User: The target is a nucleotidyltransferase domain-containing protein from Myxococcota.

Target sequence: MGTADASSTVGRDAVVVRLRGFFESWQPEFAAVYLFGSEARGEARPDSDVDIAVIRKERAQHPSERLHADLAGALERVIDRPVEVIDLEGAPVDLVHRILTDAILIHETDRSKRIAVETRRRAEYFDMKPILAAYRHLPSAE

Starting binder sequence: MSEAAVKLLALFKRFAKQAKSKEQREYAEKAYDDFKELAENPEEDGVSDEEIEEQMRETARDIRRFIR

The predicted pose of the binder on its target:
Amino acid sequence: MGTADASSTVGRDAVVVRLRGFFESWQPEFAAVYLFGSEARGEARPDSDVDIAVIRKERAQHPSERLHADLAGALERVIDRPVEVIDLEGAPVDLVHRILTDAILIHETDRSKRIAVETRRRAEYFDMKPILAAYRHLPSAE
Amino acid sequence: MSEAAVKLLALFKRFAKQAKSKEQREYAEKAYDDFKELAENPEEDGVSDEEIEEQMRETARDIRRFIR
Repeated sequence: MGTADASSTVGRDAVVVRLRGFFESWQPEFAAVYLFGSEARGEARPDSDVDIAVIRKERAQHPSERLHADLAGALERVIDRPVEVIDLEGAPVDLVHRILTDAILIHETDRSKRIAVETRRRAEYFDMKPILAAYRHLPSAE
Repeated sequence: MSEAAVKLLALFKRFAKQAKSKEQREYAEKAYDDFKELAENPEEDGVSDEEIEEQMRETARDIRRFIR
């Protein structure tokens, strides 16, 4: 047991170290990679999935499912647990808001793109809040 | 970092103090932290000062609209 910060020495820290170690090898396809979900909150059980969000360096018209699946598989081999990968640029705006609330940055190769995406997705969330509240009061839905 | 960037960072700090909700305050604080790091090392991130400042202005307009 290391002498890590006593208030935060949990399995989460070990997972973060392993994930960051994987990304020490060159991964030019991703501007940013985040850990989120129960693992990032320190609430994961030993058999919980590990939730990963990514921002790709280049915005493809059709995101490659192979790239995300290859990353998930590689990370599963490193941490010996199921891994799910979500594209932060393509996810629903309310999910992105929840992800960014808890996210731990694991890897970054393009800081300006990471910041641009995060700020745009946050702005989209705040733009949607008044609409979502108004929609909730509508008597019928289409 | 440019004089414009310094003024915009100060604006983000002011927004955080004026925010009426935790979400608004956190958005302003995150903008301050992120843009400070970016503005301090623009060449290392491959962006021009002008690109950074435009992104900061856009974000400031969004936050001001949200905290009204």

Model: All structures and binding effects here are computational predictions, with no experimental measurements behind them.

User: Characterise the effect of the binder edit Y27L on binding to the target.

Model: Predicted binding suffers. The edit replaces an aromatic side chain on the binder's second helix with a smaller aliphatic one. Neither design settles into a reliable pose, so contacts cannot explain the difference. The starting sequence remains the template, the best design so far on which each edit is made.

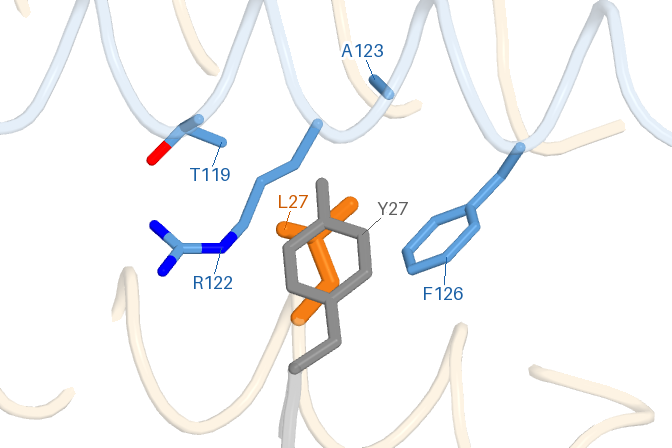
Binder edit Y27L beside target T119, R122, A123 and F126, with the old side chain gray, the new one orange and the target's residues blue. Dashes in these pictures mark polar contacts in a single prediction; only those that persist from model to model count as bonds in the text.

User: I only have budget for variants that improve binding. Does D62L qualify?

Model: It qualifies; predicted binding goes up. The design with D62 has no dependable pose, whereas L62, on the third helix, rests against target A123. A leucine probably suits that small nonpolar surface better than a carboxylate, which is costly to take out of water. D62L joins the template.

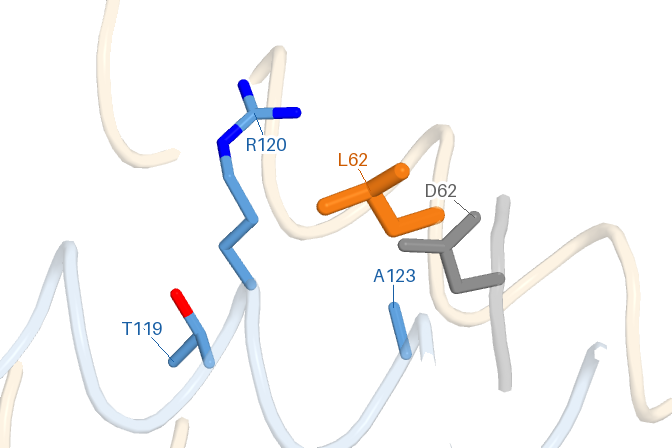
Binder edit D62L with target T119, R120 and A123.

User: Good or bad for binding: Q55N?

Model: Bad, by a large predicted margin. Q55, on the third helix, hydrogen-bonds to both the backbone and the side chain of target S112. With N55 the binder's placement becomes uncertain. Asparagine keeps the amide but is one carbon shorter, which suggests that reach matters. The template keeps Q55.

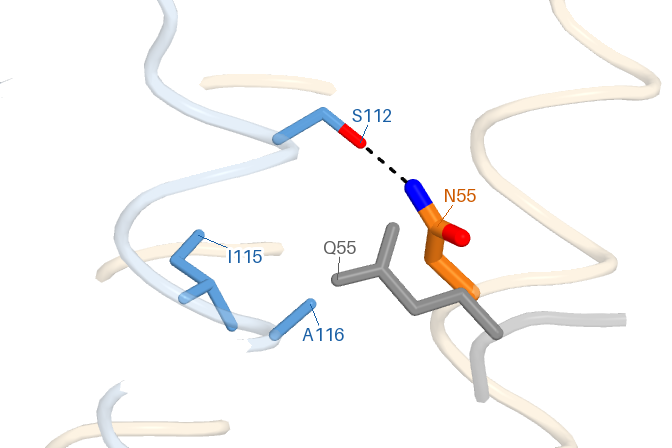
Binder edit Q55N with target S112, I115 and A116.

User: What does Q55F do to binding?

Model: Binding is predicted to suffer badly, and the variant has no trustworthy pose. Phenylalanine's ring cannot make the hydrogen bonds that Q55 offers target S112, and its bulk is apparently no substitute. The edit is dropped.

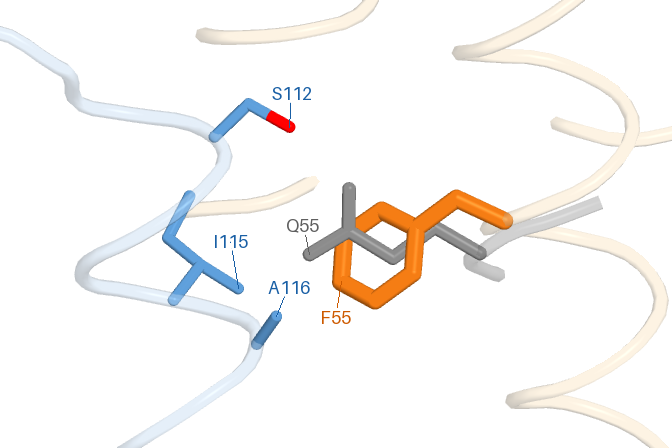
Binder edit Q55F, laid onto the template's pose, with target S112, I115 and A116.

User: Does D34E earn a place in my budget?

Model: It doesn't; predicted binding falls sharply. D34, on the second helix, forms a salt bridge with target R114 and lies against I115, close to the like-charged E118. With E34, no clear docking emerges. The charge is unchanged, so the longer side chain may simply fit poorly among these neighbours. D34 stays.

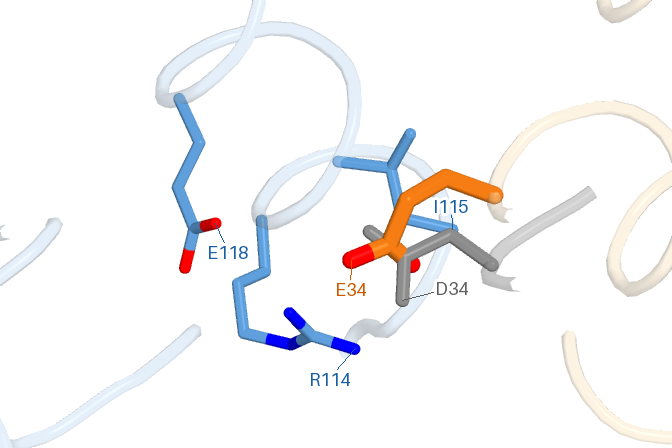
Binder edit D34E with target R114, I115 and E118.

User: Is R68A good or bad for binding?

Model: Good, according to the prediction. This is the binder's last residue, beyond the third helix, and neither arginine nor alanine holds a lasting contact with the target. The contacts therefore leave the gain unexplained. The template now carries D62L and R68A.

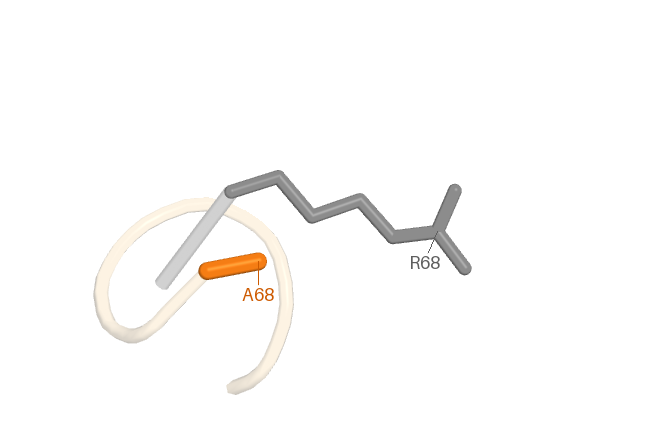
Binder edit R68A, with no target residue close enough to be drawn.

User: Characterise the effect of Y27L on this template.

Model: Predicted binding suffers heavily. Here Y27 hydrogen-bonds to the backbone of target T119 and nestles against T119, R122 and F126. With L27 the pose can no longer be trusted. Leucine has neither the hydroxyl nor the broad ring, and either loss could be responsible. Y27 is retained.

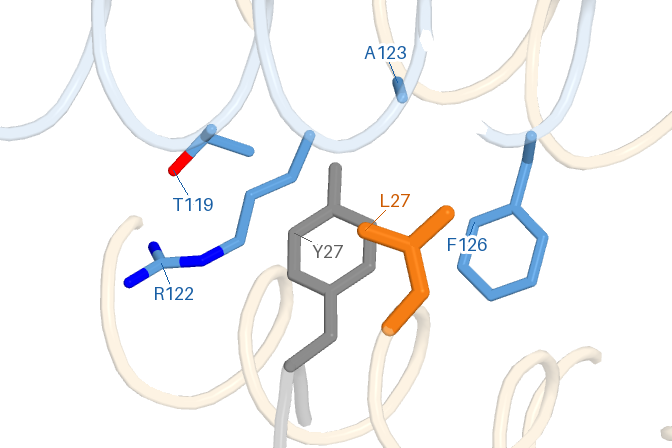
Binder edit Y27L with target T119, R122, A123 and F126.

User: Would Q55H qualify as an improvement?

Model: It wouldn't; computed binding goes down steeply. The template's hydrogen bonds from Q55 to target S112 give way to an unresolved pose. Histidine can also form hydrogen bonds, but its rigid ring probably cannot place them where glutamine does. The template is unchanged.

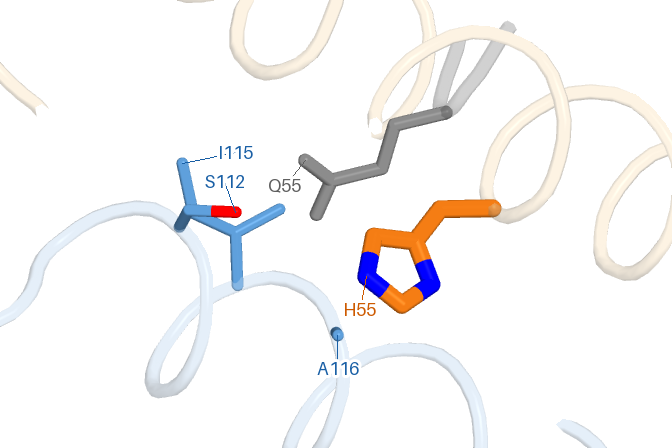
Binder edit Q55H with target S112, I115 and A116.

User: Good or bad for binding: E37F?

Model: Very bad, in the prediction. E37, on the second helix, lies along target R111 and forms a salt bridge with it. The F37 variant finds no convincing position on the target. An aromatic ring can stack on arginine, but here it seems unable to replace the negative charge. E37 stays.

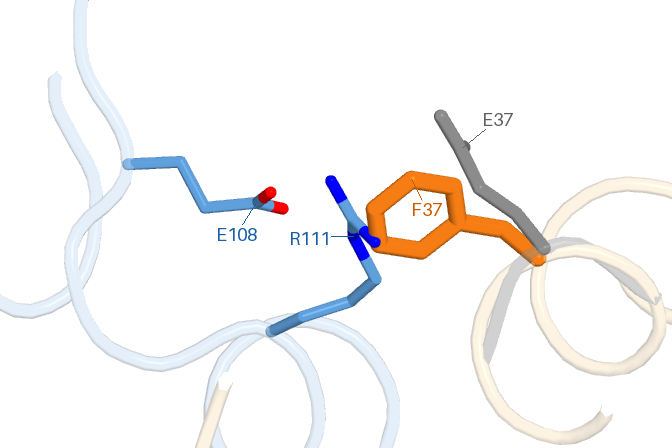
Binder edit E37F, laid onto the template's pose, with target E108 and R111.

User: How does R65K affect binding?

Model: Predicted binding suffers. R65, on the third helix, makes a salt bridge with target D127, and so does K65, so the contacts alone don't account for the decline. Arginine's broad, flat charged group may engage the carboxylate better than lysine's single amine. The template keeps R65.

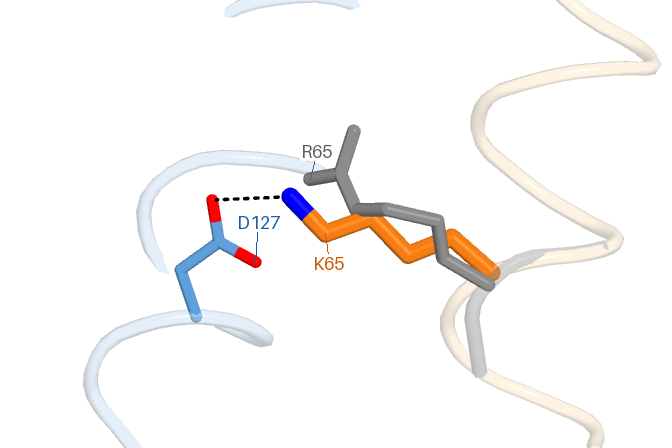
Binder edit R65K with target D127.

User: Does F66A make the cut for my budget?

Model: It does; predicted binding rises substantially. F66, on the third helix, presses against target A123, F126 and D127. A66 touches only F126, while binder Y27 gains a contact with A123. The large ring may have been crowding this patch, so that removing it lets the tyrosine settle in. F66A joins D62L and R68A in the template.

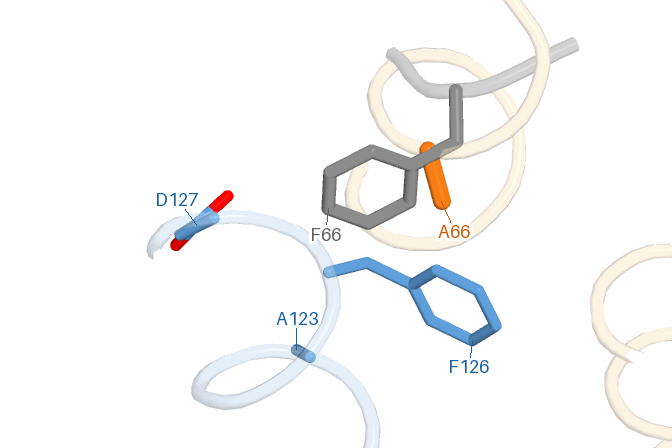
Binder edit F66A with target A123, F126 and D127.

User: Good or bad for binding: E58P?

Model: Bad, with a large predicted loss. E58 has no persistent target contact. P58 meets target R120, but the whole binder shifts. Binder V47 and Q55 now lean on target S112, and L62 on E124. Meanwhile, D34 loses its salt bridge to target R114, and D45 and Q55 lose their hydrogen bonds to the backbones of R111 and S112, respectively.

Proline may distort the third helix, and the new packing apparently cannot repay the lost polar contacts. The edit is set aside.

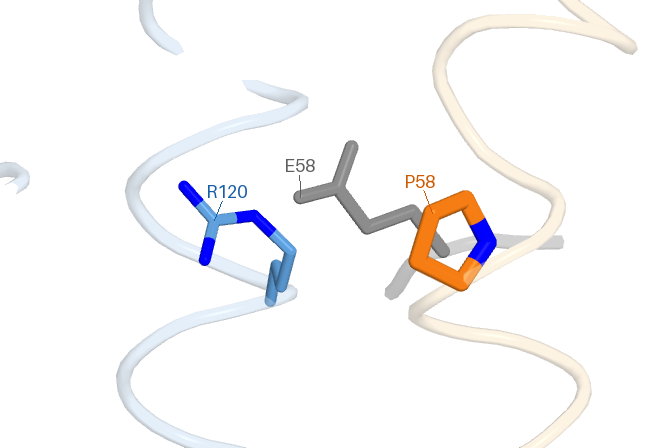
Binder edit E58P with target R120, the old binder laid onto the new pose.

User: Characterise the effect of Q55H now that the template carries F66A.

Model: Binding is predicted to suffer. This time the variant has a pose, with H55 lying against target I115 and A116 instead of hydrogen-bonding to S112. Binder D45 also loses its hydrogen bond to the backbone of target R111. Packing seems a poor exchange for those bonds, and Q55 stays.

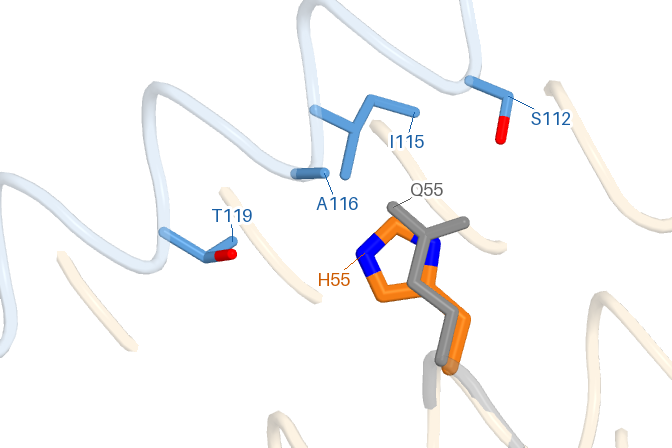
Binder edit Q55H with target S112, I115, A116 and T119.

User: And does Y27L qualify for my budget on this template?

Model: It doesn't; predicted binding drops a long way. Y27 now touches target A123 as well as T119, R122 and F126, and still bonds to the T119 backbone. With L27 there is again no reliable pose, which suggests that tyrosine anchors this part of the interface. The template keeps it.

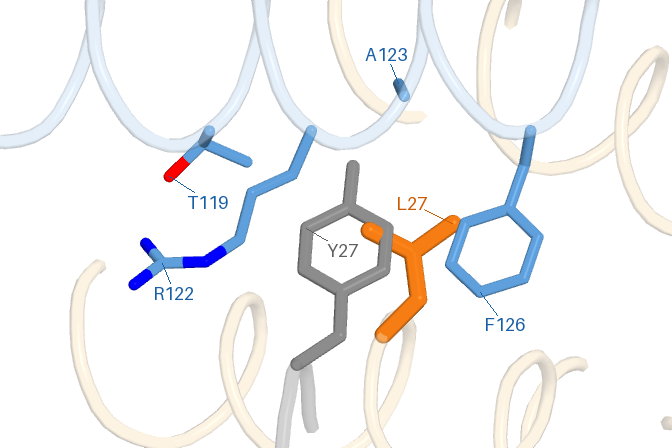
Binder edit Y27L with target T119, R122, A123 and F126.

User: Good or bad for binding: F35H?

Model: Neither; predicted binding is about the same. Both rings sit against target I115 from the second helix. Binder Q55 gains contact with target A116, and L62 with T119 and R120. Binder E23 loses its hydrogen bond and packing with target H97, while binder K30 is no longer close to the like-charged R114. These changes may roughly cancel. With no clear gain, F35 stays.

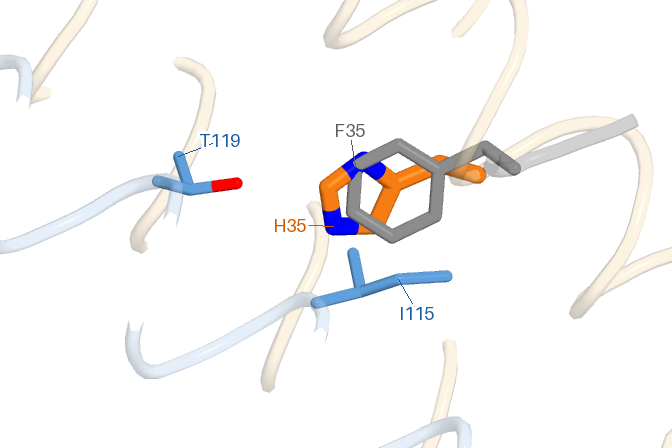
Binder edit F35H with target I115 and T119.

User: What is the effect of Q55K on binding?

Model: Predicted binding suffers greatly. K55 only grazes target S112, where Q55 makes hydrogen bonds. The salt bridge from binder K30 to target E118 also goes, as does the bond from binder D45 to the R111 backbone. Taken together, the variants at 55 suggest that the site needs glutamine's particular combination of length and a neutral amide. The edit is not kept.

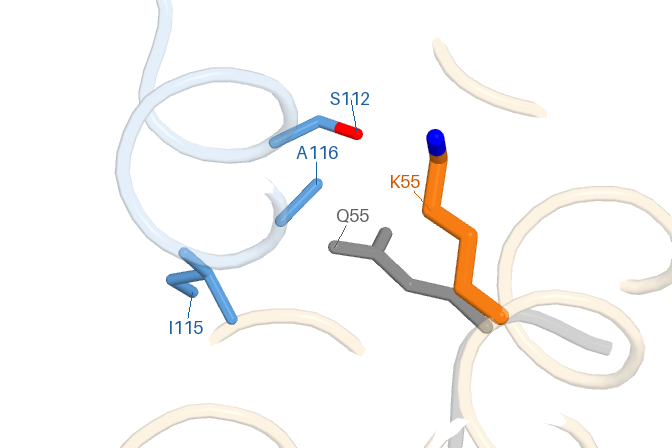
Binder edit Q55K with target S112, I115 and A116.

User: I can only pay for better binding. Does E44Y qualify?

Model: It doesn't; computed binding goes down markedly. E44, in the loop between the second and third helices, merely brushes target R111, yet with Y44 the docking becomes uncertain. So light a contact hardly explains the loss, though the negative charge or the loop's shape might matter. E44 remains.

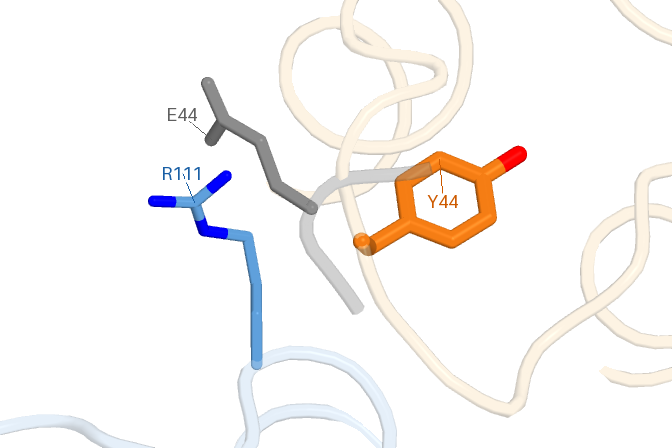
Binder edit E44Y, laid onto the template's pose, with target R111.

User: Good or bad for binding: R65Y?

Model: Bad, and the predicted loss is large. The salt bridge from R65 to target D127 becomes a glancing contact with Y65, and binder Y27 loses touch with target A123. Since lysine also falls short, this position appears to want a positive charge, preferably arginine's. R65 stays.

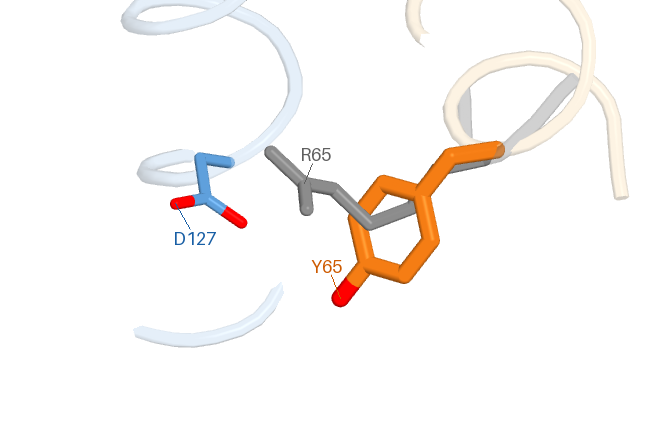
Binder edit R65Y with target D127.

User: Characterise the effect of D34M on binding.

Model: Predicted binding suffers severely, and the variant lacks a dependable pose. Methionine could in principle cover target I115 and avoid repulsion from E118, but it gives up D34's salt bridge with R114. Alongside D34E, this suggests that a short, negatively charged side chain fits best. The template keeps D34.

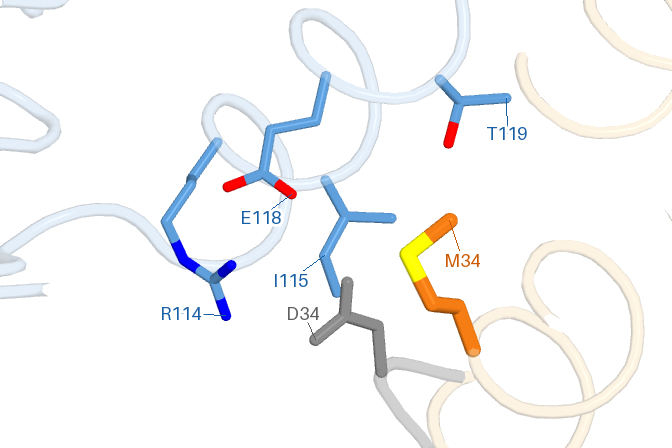
Binder edit D34M with target R114, I115, E118 and T119.

User: Which design is best overall?

Model: The one carrying D62L, F66A and R68A. Its predicted binding is far better than the starting design's, and its modelled interface is confident.

Final binder sequence: MSEAAVKLLALFKRFAKQAKSKEQREYAEKAYDDFKELAENPEEDGVSDEEIEEQMRETARLIRRAIA

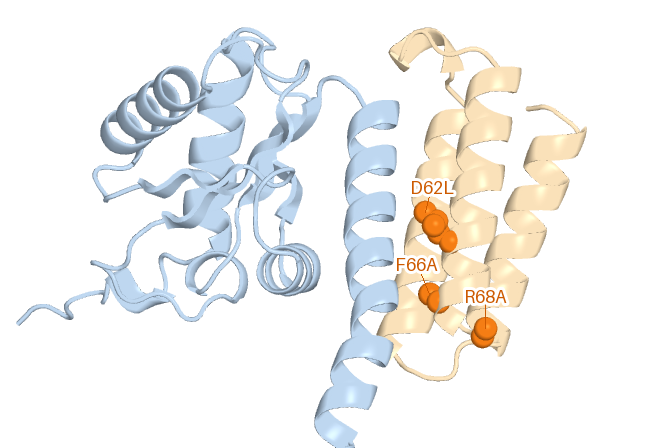
The whole final complex, with the target pale blue, the binder pale orange and the side chains that differ from the start as orange spheres.

User: What does this target want from a binder?

Model: The predictions favor a binder whose second and third helices lie along the target's helical surface from R111 to K129, with a snug centre flanked by specific polar contacts.

At the centre, they favor tyrosine at binder position 27, bonding to the backbone of target T119 and packing against T119, R122, A123 and F126. Nearby, they favor leucine at 62 against target A123 and a small alanine at 66 against F126. Alanine at 68 is also preferred, for reasons the contacts don't reveal.

Around that centre, the preferred binder residues are Q55 for hydrogen bonds to target S112, D34 for R114, E37 for R111 and R65 for D127. Other modelled salt bridges, never edited directly, join binder D45 to target R111, K30 to E118 and E23 to K129. Binder F35 and L38 cover target I115, and histidine at 35 does about as well as phenylalanine.

The predictions argue against leucine at 27, a bulky ring at 66, proline at 58, and aromatic replacements at 37, 44 or 65. Even the conservative edits D34E, Q55N and R65K lower predicted binding, so side-chain length and shape appear to matter along with charge and polarity.